Interviewer: How does a small helical binder grip a surface that mixes greasy and aromatic side chains with polar and charged ones? The target is a cullin N-terminal domain-containing protein from flowering plants (Mesangiospermae).

Target sequence: MPKFIEWEEGWGCMEHGIEKLIWILEGLPEPQFTPEEYINLYTIICSQNGTHDYSQLLYDKYQEVFKNYIDESVLPSIRNKYNEFMLRELVKQWANHQVMNRWLSRFFNYLDRYFIARRSLPTLLEVGKNCFRDWVYKVVHEKVREAVYLLELVEPAAFGLSLYHIVFC

Starting minibinder: SLFEELAVSAYVLKKKGYSKEEQRDMLYDPYEGYGAENLEELIDEAIEKLEDEEYDEYIYEKYLK

Co-folded model of the target and the binder:
């Protein structure tokens, strides 16, 4: 690898890694990250903070990754469903989102330590949680409330804790 | 093996110029998901073992060449 990585090349590598992560999360037959692959992605983020101060751009890109995935995959999978099936899909997508958020925060961990902490910004995990709240839950919340109401009439005990966490966080 | 994976990653960080302290900090989070109870000890051991030129060369030849 060349010692100098242009922003576009470095971010392109990161996008490729994120695509692989998404495929692994969705159960596609992708090889796991090798140690070299993982640490190289991690150090791309570190390098871009060391050479130029791309910290704000990387922070914005973290949110953009979630926005793109939510718009292209998460929302379409929820919007075509109703009632119990929609709630089950939402819970599944929330669980998947939390796994994705944990992995991405590991790749971008340098930002939490050196950019975010110094500026009293939300951590990357909190940013990812807010993305789901703002771009998934708030978009579908009317359908969620209606579905929960109907299920509380039929099955009041079974769904509350998981949906409660999403609704009231 | 987990230890050799740690050694490969430590090798890469060392060649990029990270100090041992930085390597310890950077290696914990990526490997925490493996569930090893002695992860911090394994990280320290991998970092120290790479000071042996023979082991350093072994990792390079086997995994990175």
């Amino acid at each position: 690898m060349p010692k100098f990585i242009e922003w576009e090349e470095g971010w392109g590598c990161m996008e490729h890694g994120i695509e692989k992560l998404i495929w692994i999360l969705e159960g596609l037959p992708e090889p796991q990250f090798t140690p070299e692959e993982y640490i190289n992605l991690y150090t791309i983020i570190c390098s871009q903070n060391g050479t130029h101060d791309y910290s704000q751009l990387l922070y914005d890109k973290y949110q953009e990754v979630f926005k793109n995935y939510i718009d292209e995959s998460v929302l379409p999978s929820i919007r075509n469903k109703y009632n119990e099936f929609m709630l089950r899909e939402l819970v599944k997508q929330w669980a998947n989102h939390q796994v994705m958020n944990r992995w991405l925060s590991r790749f971008f961990n340098y930002l939490d330590r050196y950019f975010i902490a110094r500026r009293s910004l939300p951590t990357l995990l909190e940013v990812g949680k807010n993305c789901f709240r703002d771009w998934v839950y708030k978009v579908v919340h009317e359908k969620v409330r209606e579905a929960v109401y109907l299920l509380e009439l039929v099955e009041p005990a079974a769904f509350g804790l998981s949906l409660y966490h999403i609704v009231f966080c | 093996s987990l230890f050799e994976e740690l050694a490969v990653s430590a090798y890469v960080l060392k060649k990029k110029g990270y100090s041992k302290e930085e390597q310890r900090d950077m290696l914990y989070d990526p490997y925490e998901g493996y569930g090893a109870e002695n992860l911090e000890e394994l990280i320290d051991e991998a970092i120290e073992k790479l000071e042996d030129e023979e082991y350093d060369e072994y990792i390079y030849e086997k995994y990175l060449k």

Designer: It has to cover the nonpolar patches without leaving polar groups buried and unpaired. Every structure and outcome we discuss is computed, not measured. Each variant is compared with the reference, the best design so far.

Interviewer: Take Val8Ile/Asp29Ile in the binder. Val8, in helix 1, touches target Pro35; Asp29, in helix 2, hydrogen-bonds to target Asn109 and pairs with Arg113. How would this variant fare?

Designer: Likely better than the start, so it becomes the reference. Ile8 reaches target Pro35 and Glu36. Ile29 lies against target Asn109, Tyr110, Arg113 and Tyr114, with a backbone hydrogen bond to Asn109. Broader nonpolar contact may outweigh losing the salt bridge and binder Asp25's backbone bond to Arg113, though neither mutation is isolated.

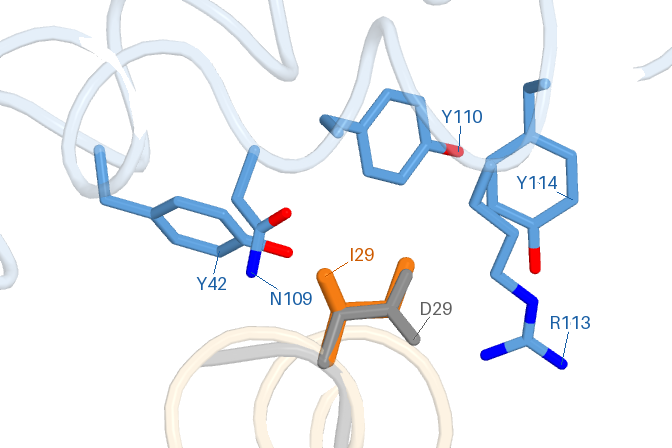
Asp29Ile, with the old binder overlaid on the new pose: old side chain gray, new orange, and target Tyr42, Asn109, Tyr110, Arg113 and Tyr114 blue. Dashes in these pictures mark polar contacts in a single prediction; the text follows the consensus of the predictions, so the two can differ.

Interviewer: In helix 2, Met26 touches target Thr43 and Cys46 and has a backbone hydrogen bond to Tyr42, while Gly33 has no lasting contact. What does Met26His/Gly33Asp do to affinity?

Designer: Predicted affinity rises, and both mutations carry forward. His26 sits against target Tyr42, Cys46 and Tyr110, and Asp33 grazes Arg106. Binder Tyr18 shifts from target Pro2 to Lys3 and Thr43, and binder Glu22 pairs with Lys3. A compact polar ring plausibly suits the tyrosines, and an acid the arginine, but their contributions can't be separated.

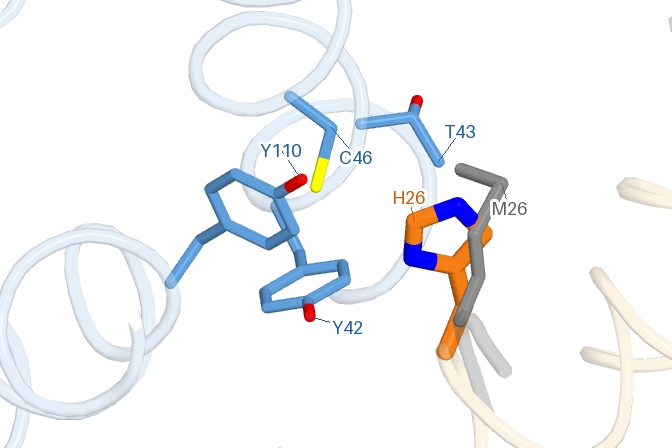
Met26His beside target Tyr42, Thr43, Cys46 and Tyr110.

Interviewer: Binder Pro30 rests on target Tyr38 and Tyr42, with a backbone hydrogen bond to Tyr38. True or false: Pro30Ala costs some binding.

Designer: False; predicted binding gains greatly, making this the reference. Ala30 keeps the same contacts, so those don't explain it. Elsewhere, binder Lys16 meets target Thr43, Ile29's backbone bond to target Asn109 reappears, and Tyr18 returns to target Pro2 as the Lys3 contacts go. Proline strains helices, so alanine may let helix 2 settle better.

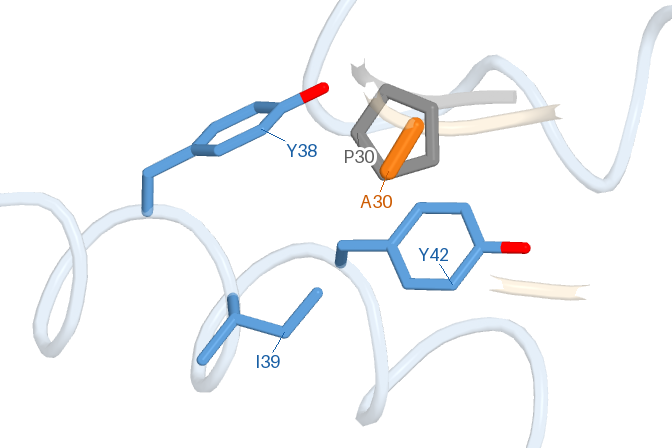
Pro30Ala beside target Tyr38, Ile39 and Tyr42.

Interviewer: Glu5, in helix 1, leans on target Pro35. Does Glu5Asp undermine what the reference does well?

Designer: No, it is predicted to keep pace, and the reference stays. Asp5 still reaches Pro35, suggesting that this contact doesn't need the longer side chain.

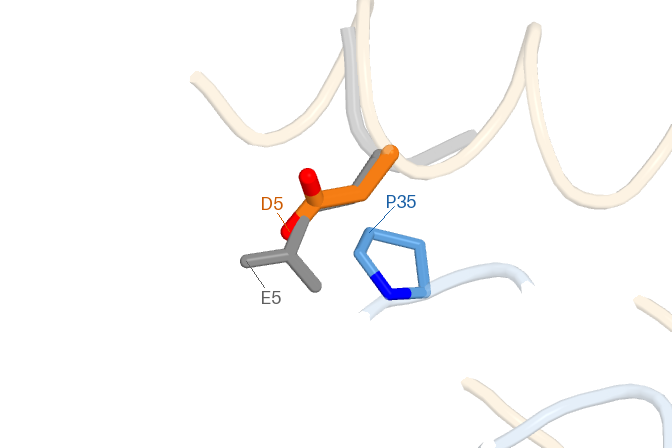
Glu5Asp beside target Pro35.

Interviewer: Binder Ser9 lies against target Ile39, and binder Tyr31 against target Tyr38. Is the design improved by Ser9Asn/Tyr31Thr?

Designer: It appears not; predicted binding worsens sharply, with no reliable bound arrangement from which to read contacts. Asparagine may crowd Ile39, or threonine may fail to replace the aromatic ring.

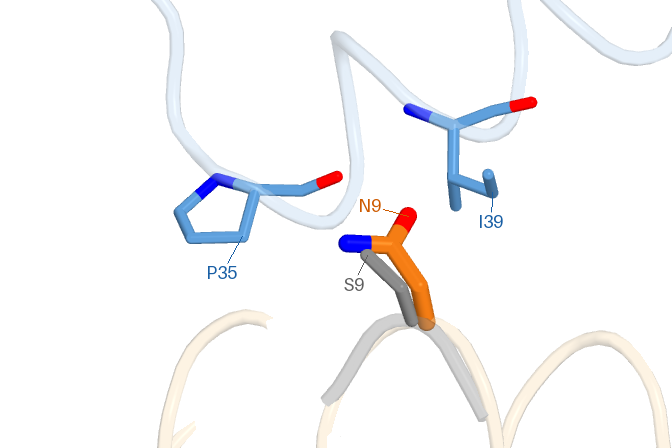
Ser9Asn, overlaid on the reference pose, beside target Pro35 and Ile39.

Interviewer: Binder Glu32 forms a salt bridge with target Arg113, while Glu37, in a binder loop, has no regular partner. Does Glu32Gln/Glu37Asp damage binding?

Designer: It doesn't; modelled binding is stable, though neither mutation is kept. Gln32 only brushes Arg113, and Asp37 remains unengaged. The salt bridge seems dispensable, perhaps because water competes for both charges.

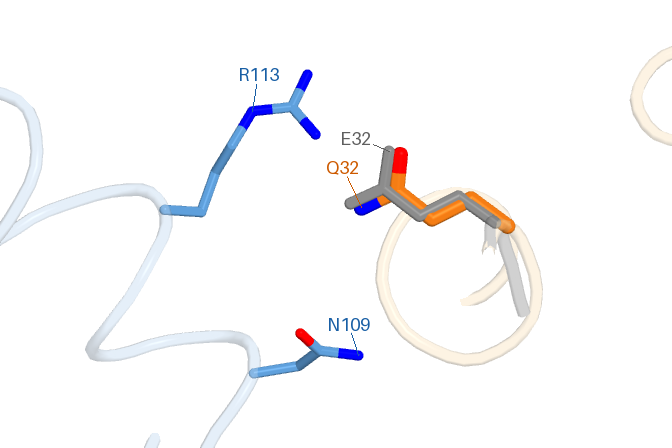
Glu32Gln near target Asn109 and Arg113.

Interviewer: Suppose the binder carries Glu5Asp/Glu21Asp. Glu5 touches target Pro35, and Glu21, in helix 2, makes no persistent contact. How would it compare?

Designer: Likely on par with the reference, which stands. Asp5 retains Pro35 and Asp21 finds no partner. Both mutations preserve charge, so the target probably sees little difference.

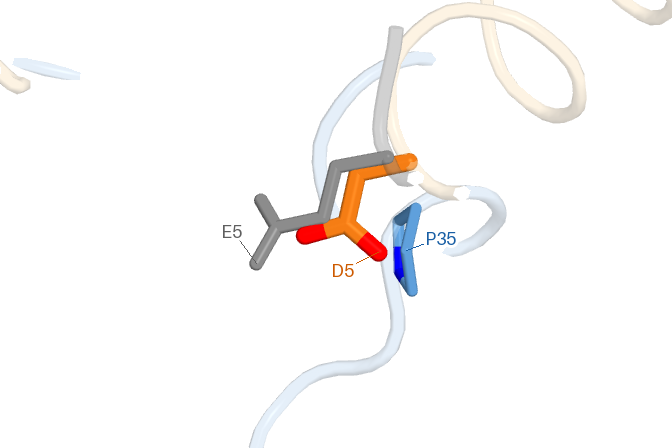
Glu5Asp with target Pro35.

Interviewer: How does affinity respond to Glu32Gln alone, removing the binder charge that pairs with target Arg113?

Designer: Predicted affinity holds steady, and the reference is unchanged. Gln32 has no lasting hold on the target, which is more direct evidence that this salt bridge adds little.

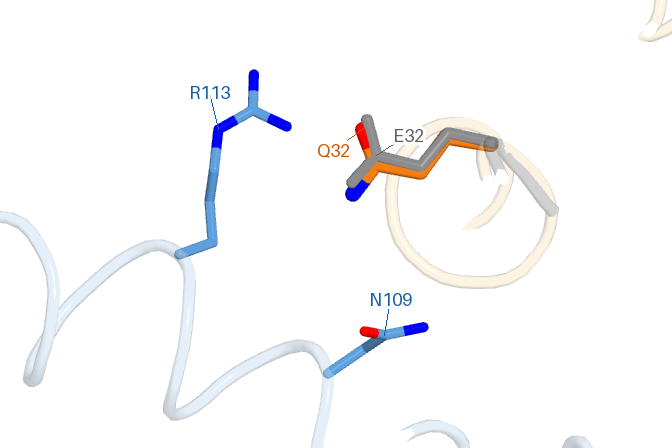
Glu32Gln with target Asn109 and Arg113.

Interviewer: Ser9Tyr puts a large ring where the binder's serine meets target Ile39. True or false: it costs binding.

Designer: True, much of the predicted binding is lost, and the binder has no convincing placement. Here a single mutation is responsible. I infer that helix 1 sits too close to Ile39 to leave room for a ring.

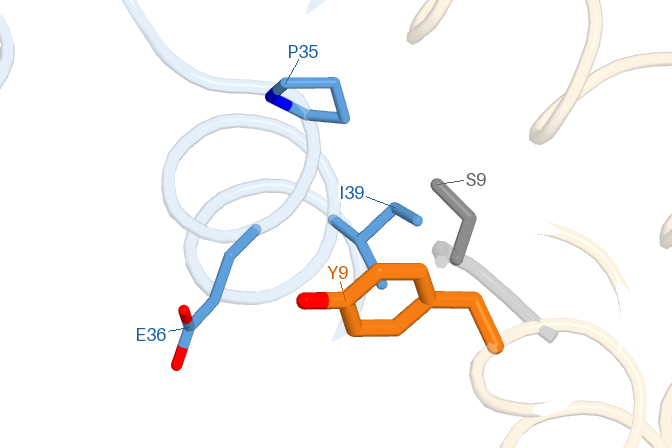
Ser9Tyr near target Pro35, Glu36 and Ile39.

Interviewer: Binder Glu37 has no stable contact, and Tyr63, in helix 4, just skims target Glu36. Does Glu37Asp/Tyr63His undermine the reference?

Designer: No, it keeps pace in the predictions without replacing it. His63 skims Glu36 too, and Asp37 stays free. Both positions seem peripheral.

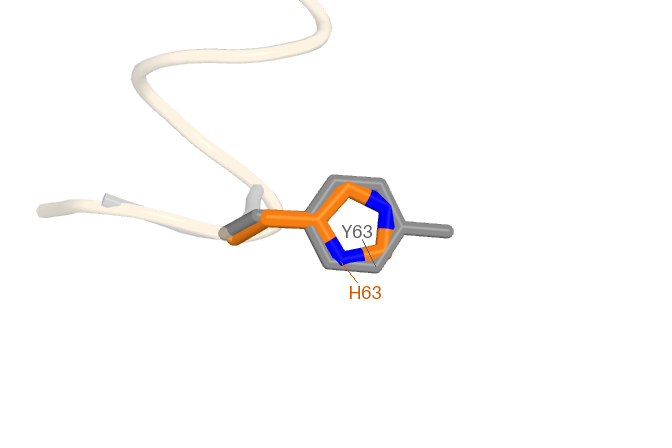
Tyr63His, with no target residue close enough to draw.

Interviewer: Consider Ser9Thr/Ile29Ala. Ser9 touches target Ile39, while Ile29 nestles among target Tyr42, Asn109, Tyr110, Arg113 and Tyr114. Is that an improvement?

Designer: Apparently not; computed binding is far worse, and the bound geometry is uncertain. Alanine probably leaves the space among the tyrosines unfilled, and threonine's extra methyl may crowd Ile39. Either could account for the loss.

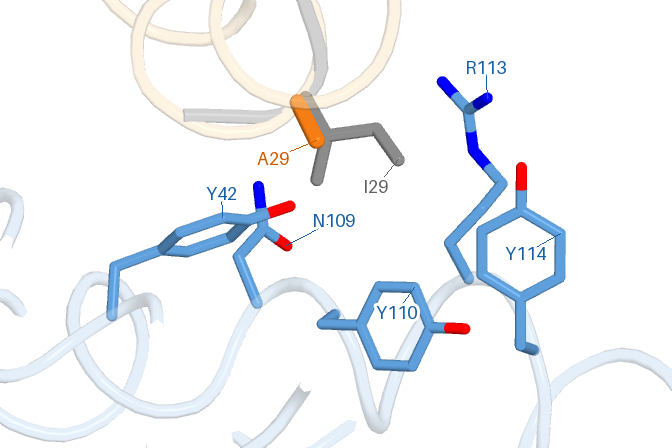
Ile29Ala, overlaid on the reference pose, among target Tyr42, Asn109, Tyr110, Arg113 and Tyr114.

Interviewer: Binder Ala30 sits against target Tyr38 and Tyr42, and Glu32 pairs with target Arg113. Assess whether Ala30Val/Glu32Thr does damage.

Designer: It does; predicted binding suffers. Val30 keeps alanine's contacts, but Thr32 lets go of Arg113. Binder His26, Ile29 and Tyr31 also lose target Cys46, Tyr110 and Tyr38, respectively. Since glutamine is tolerated at 32, I suspect that valine, like proline, seats helix 2 less well than alanine. Threonine is also a poor helix former, however, and may contribute.

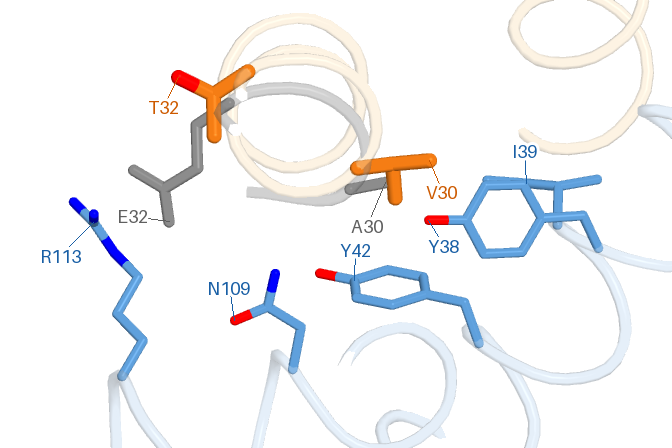
Ala30Val/Glu32Thr near target Tyr38, Ile39, Tyr42, Asn109 and Arg113.

Interviewer: Binder Lys16 hydrogen-bonds to target Asn40 and touches Thr43; Leu64, in helix 4, rests on target Glu36. How would Lys16Asn/Leu64Phe fare?

Designer: Likely far worse than the reference, and no dependable complex emerges. Asparagine may be too short to make lysine's contacts, or phenylalanine too bulky beside Glu36.

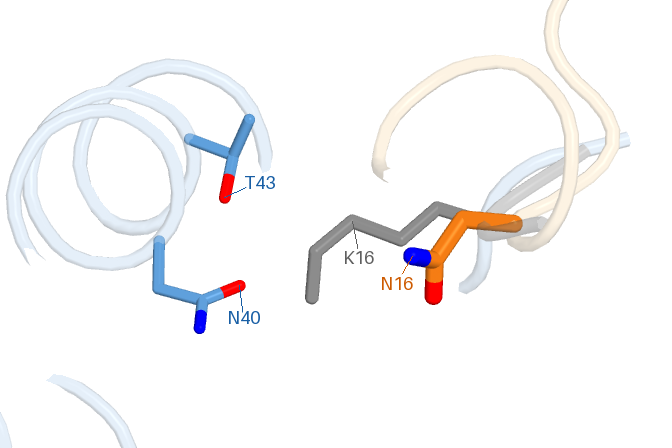
Lys16Asn, overlaid on the reference pose, beside target Asn40 and Thr43.

Interviewer: In the reference, His26 hydrogen-bonds to target Tyr42 and also touches Cys46 and Tyr110, while Asp33 forms a salt bridge with target Arg106. Describe the effect of His26Tyr/Asp33Gly.

Designer: Predicted affinity falls steeply, leaving the binder's position unresolved. Tyrosine may overfill a space that accepts methionine or histidine, while glycine removes the charge pair and may loosen the helix. The two effects aren't separated here.

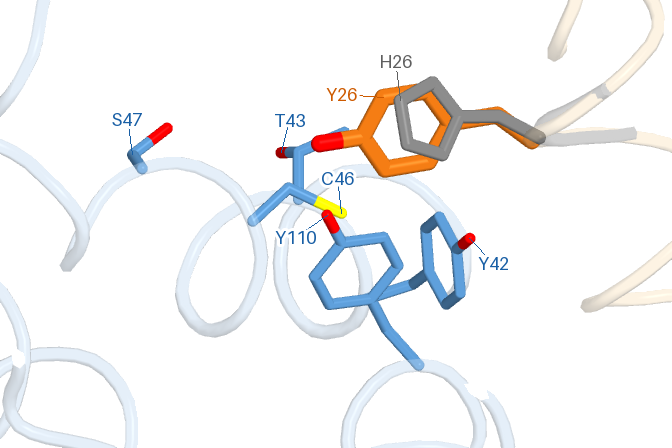
His26Tyr, overlaid on the reference pose, near target Tyr42, Thr43, Cys46, Ser47 and Tyr110.

Interviewer: Binder Val12 presses against target Ile39, and Glu32 pairs with target Arg113. True or false: Val12Asp/Glu32Gln gives up binding.

Designer: True, the predicted loss is large, with no trustworthy fit to inspect. Glu32Gln alone is neutral, which points to Val12Asp. Burying a carboxylate against isoleucine would strip away its water without supplying a partner.

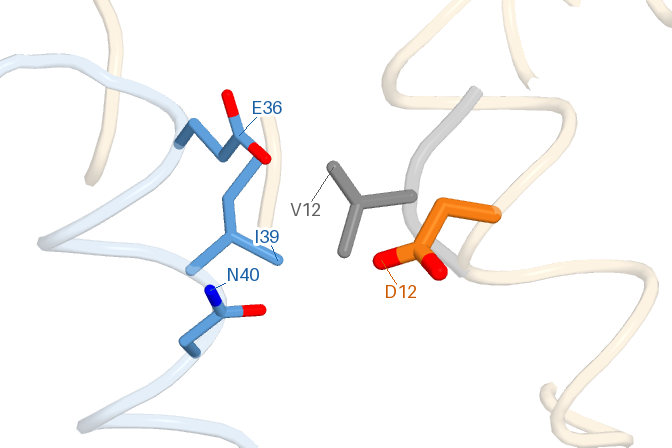
Val12Asp near target Glu36, Ile39 and Asn40.

Interviewer: Binder Glu5 touches target Pro35, and Tyr18, in a binder loop, touches target Pro2 and Thr43. Does Glu5Gln/Tyr18Phe undermine the reference?

Designer: No, it is expected to keep level, so the reference stays. Gln5 holds Pro35, while Phe18 keeps Thr43 and trades Pro2 for target Lys3 and Cys46. Neither the charge nor the hydroxyl appears essential.

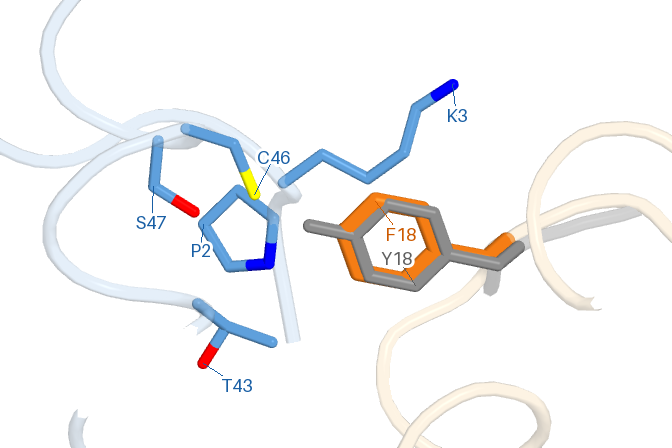
Tyr18Phe near target Pro2, Lys3, Thr43, Cys46 and Ser47.

Interviewer: Which design comes out best overall?

Designer: The one carrying Val8Ile/Met26His/Asp29Ile/Pro30Ala/Gly33Asp, predicted to bind far better than the start, with a confidently modelled interface.

Its sequence: SLFEELAISAYVLKKKGYSKEEQRDHLYIAYEDYGAENLEELIDEAIEKLEDEEYDEYIYEKYLK

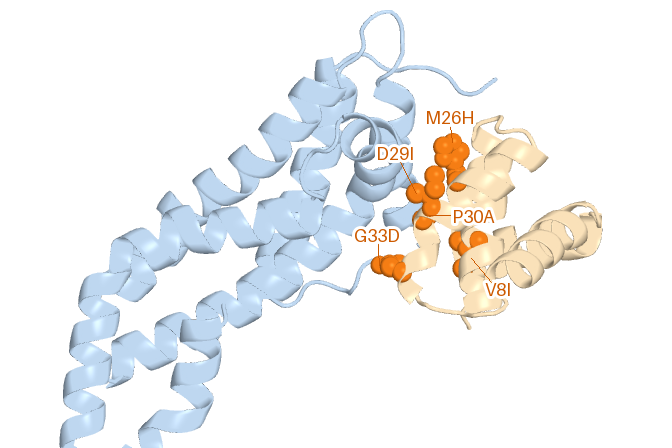
The final complex, with the target pale blue, the binder pale orange and side chains that differ from the start as orange spheres.

Interviewer: So what does this target want from a binder?

Designer: On binder helix 1, the predictions favor nonpolar cover for target Pro35 and Ile39, supplied by Ile8, Val12 and Leu13, with a small serine at 9 and a long Lys16 reaching target Asn40.

On helix 2, they favor a compact His26 beside target Tyr42, a hydrophobic Ile29 against target Tyr110 and Tyr114, an aromatic Tyr31 on target Tyr38, and an acidic Asp33 near target Arg106, though these preferences rest on paired mutations. The clearest gain is the small, helix-friendly Ala30. Binder positions 5, 18, 21, 32, 37 and 63 tolerate the modest changes described, with threonine at 32 in doubt.

The predictions argue against bulk at 9, an acid at 12 and proline at 30, and less certainly against valine at 30, a larger ring at 26 or 64, and shortening 16 or 29. Overall they favor close nonpolar fit on undistorted helices over charge pairing with target Arg113.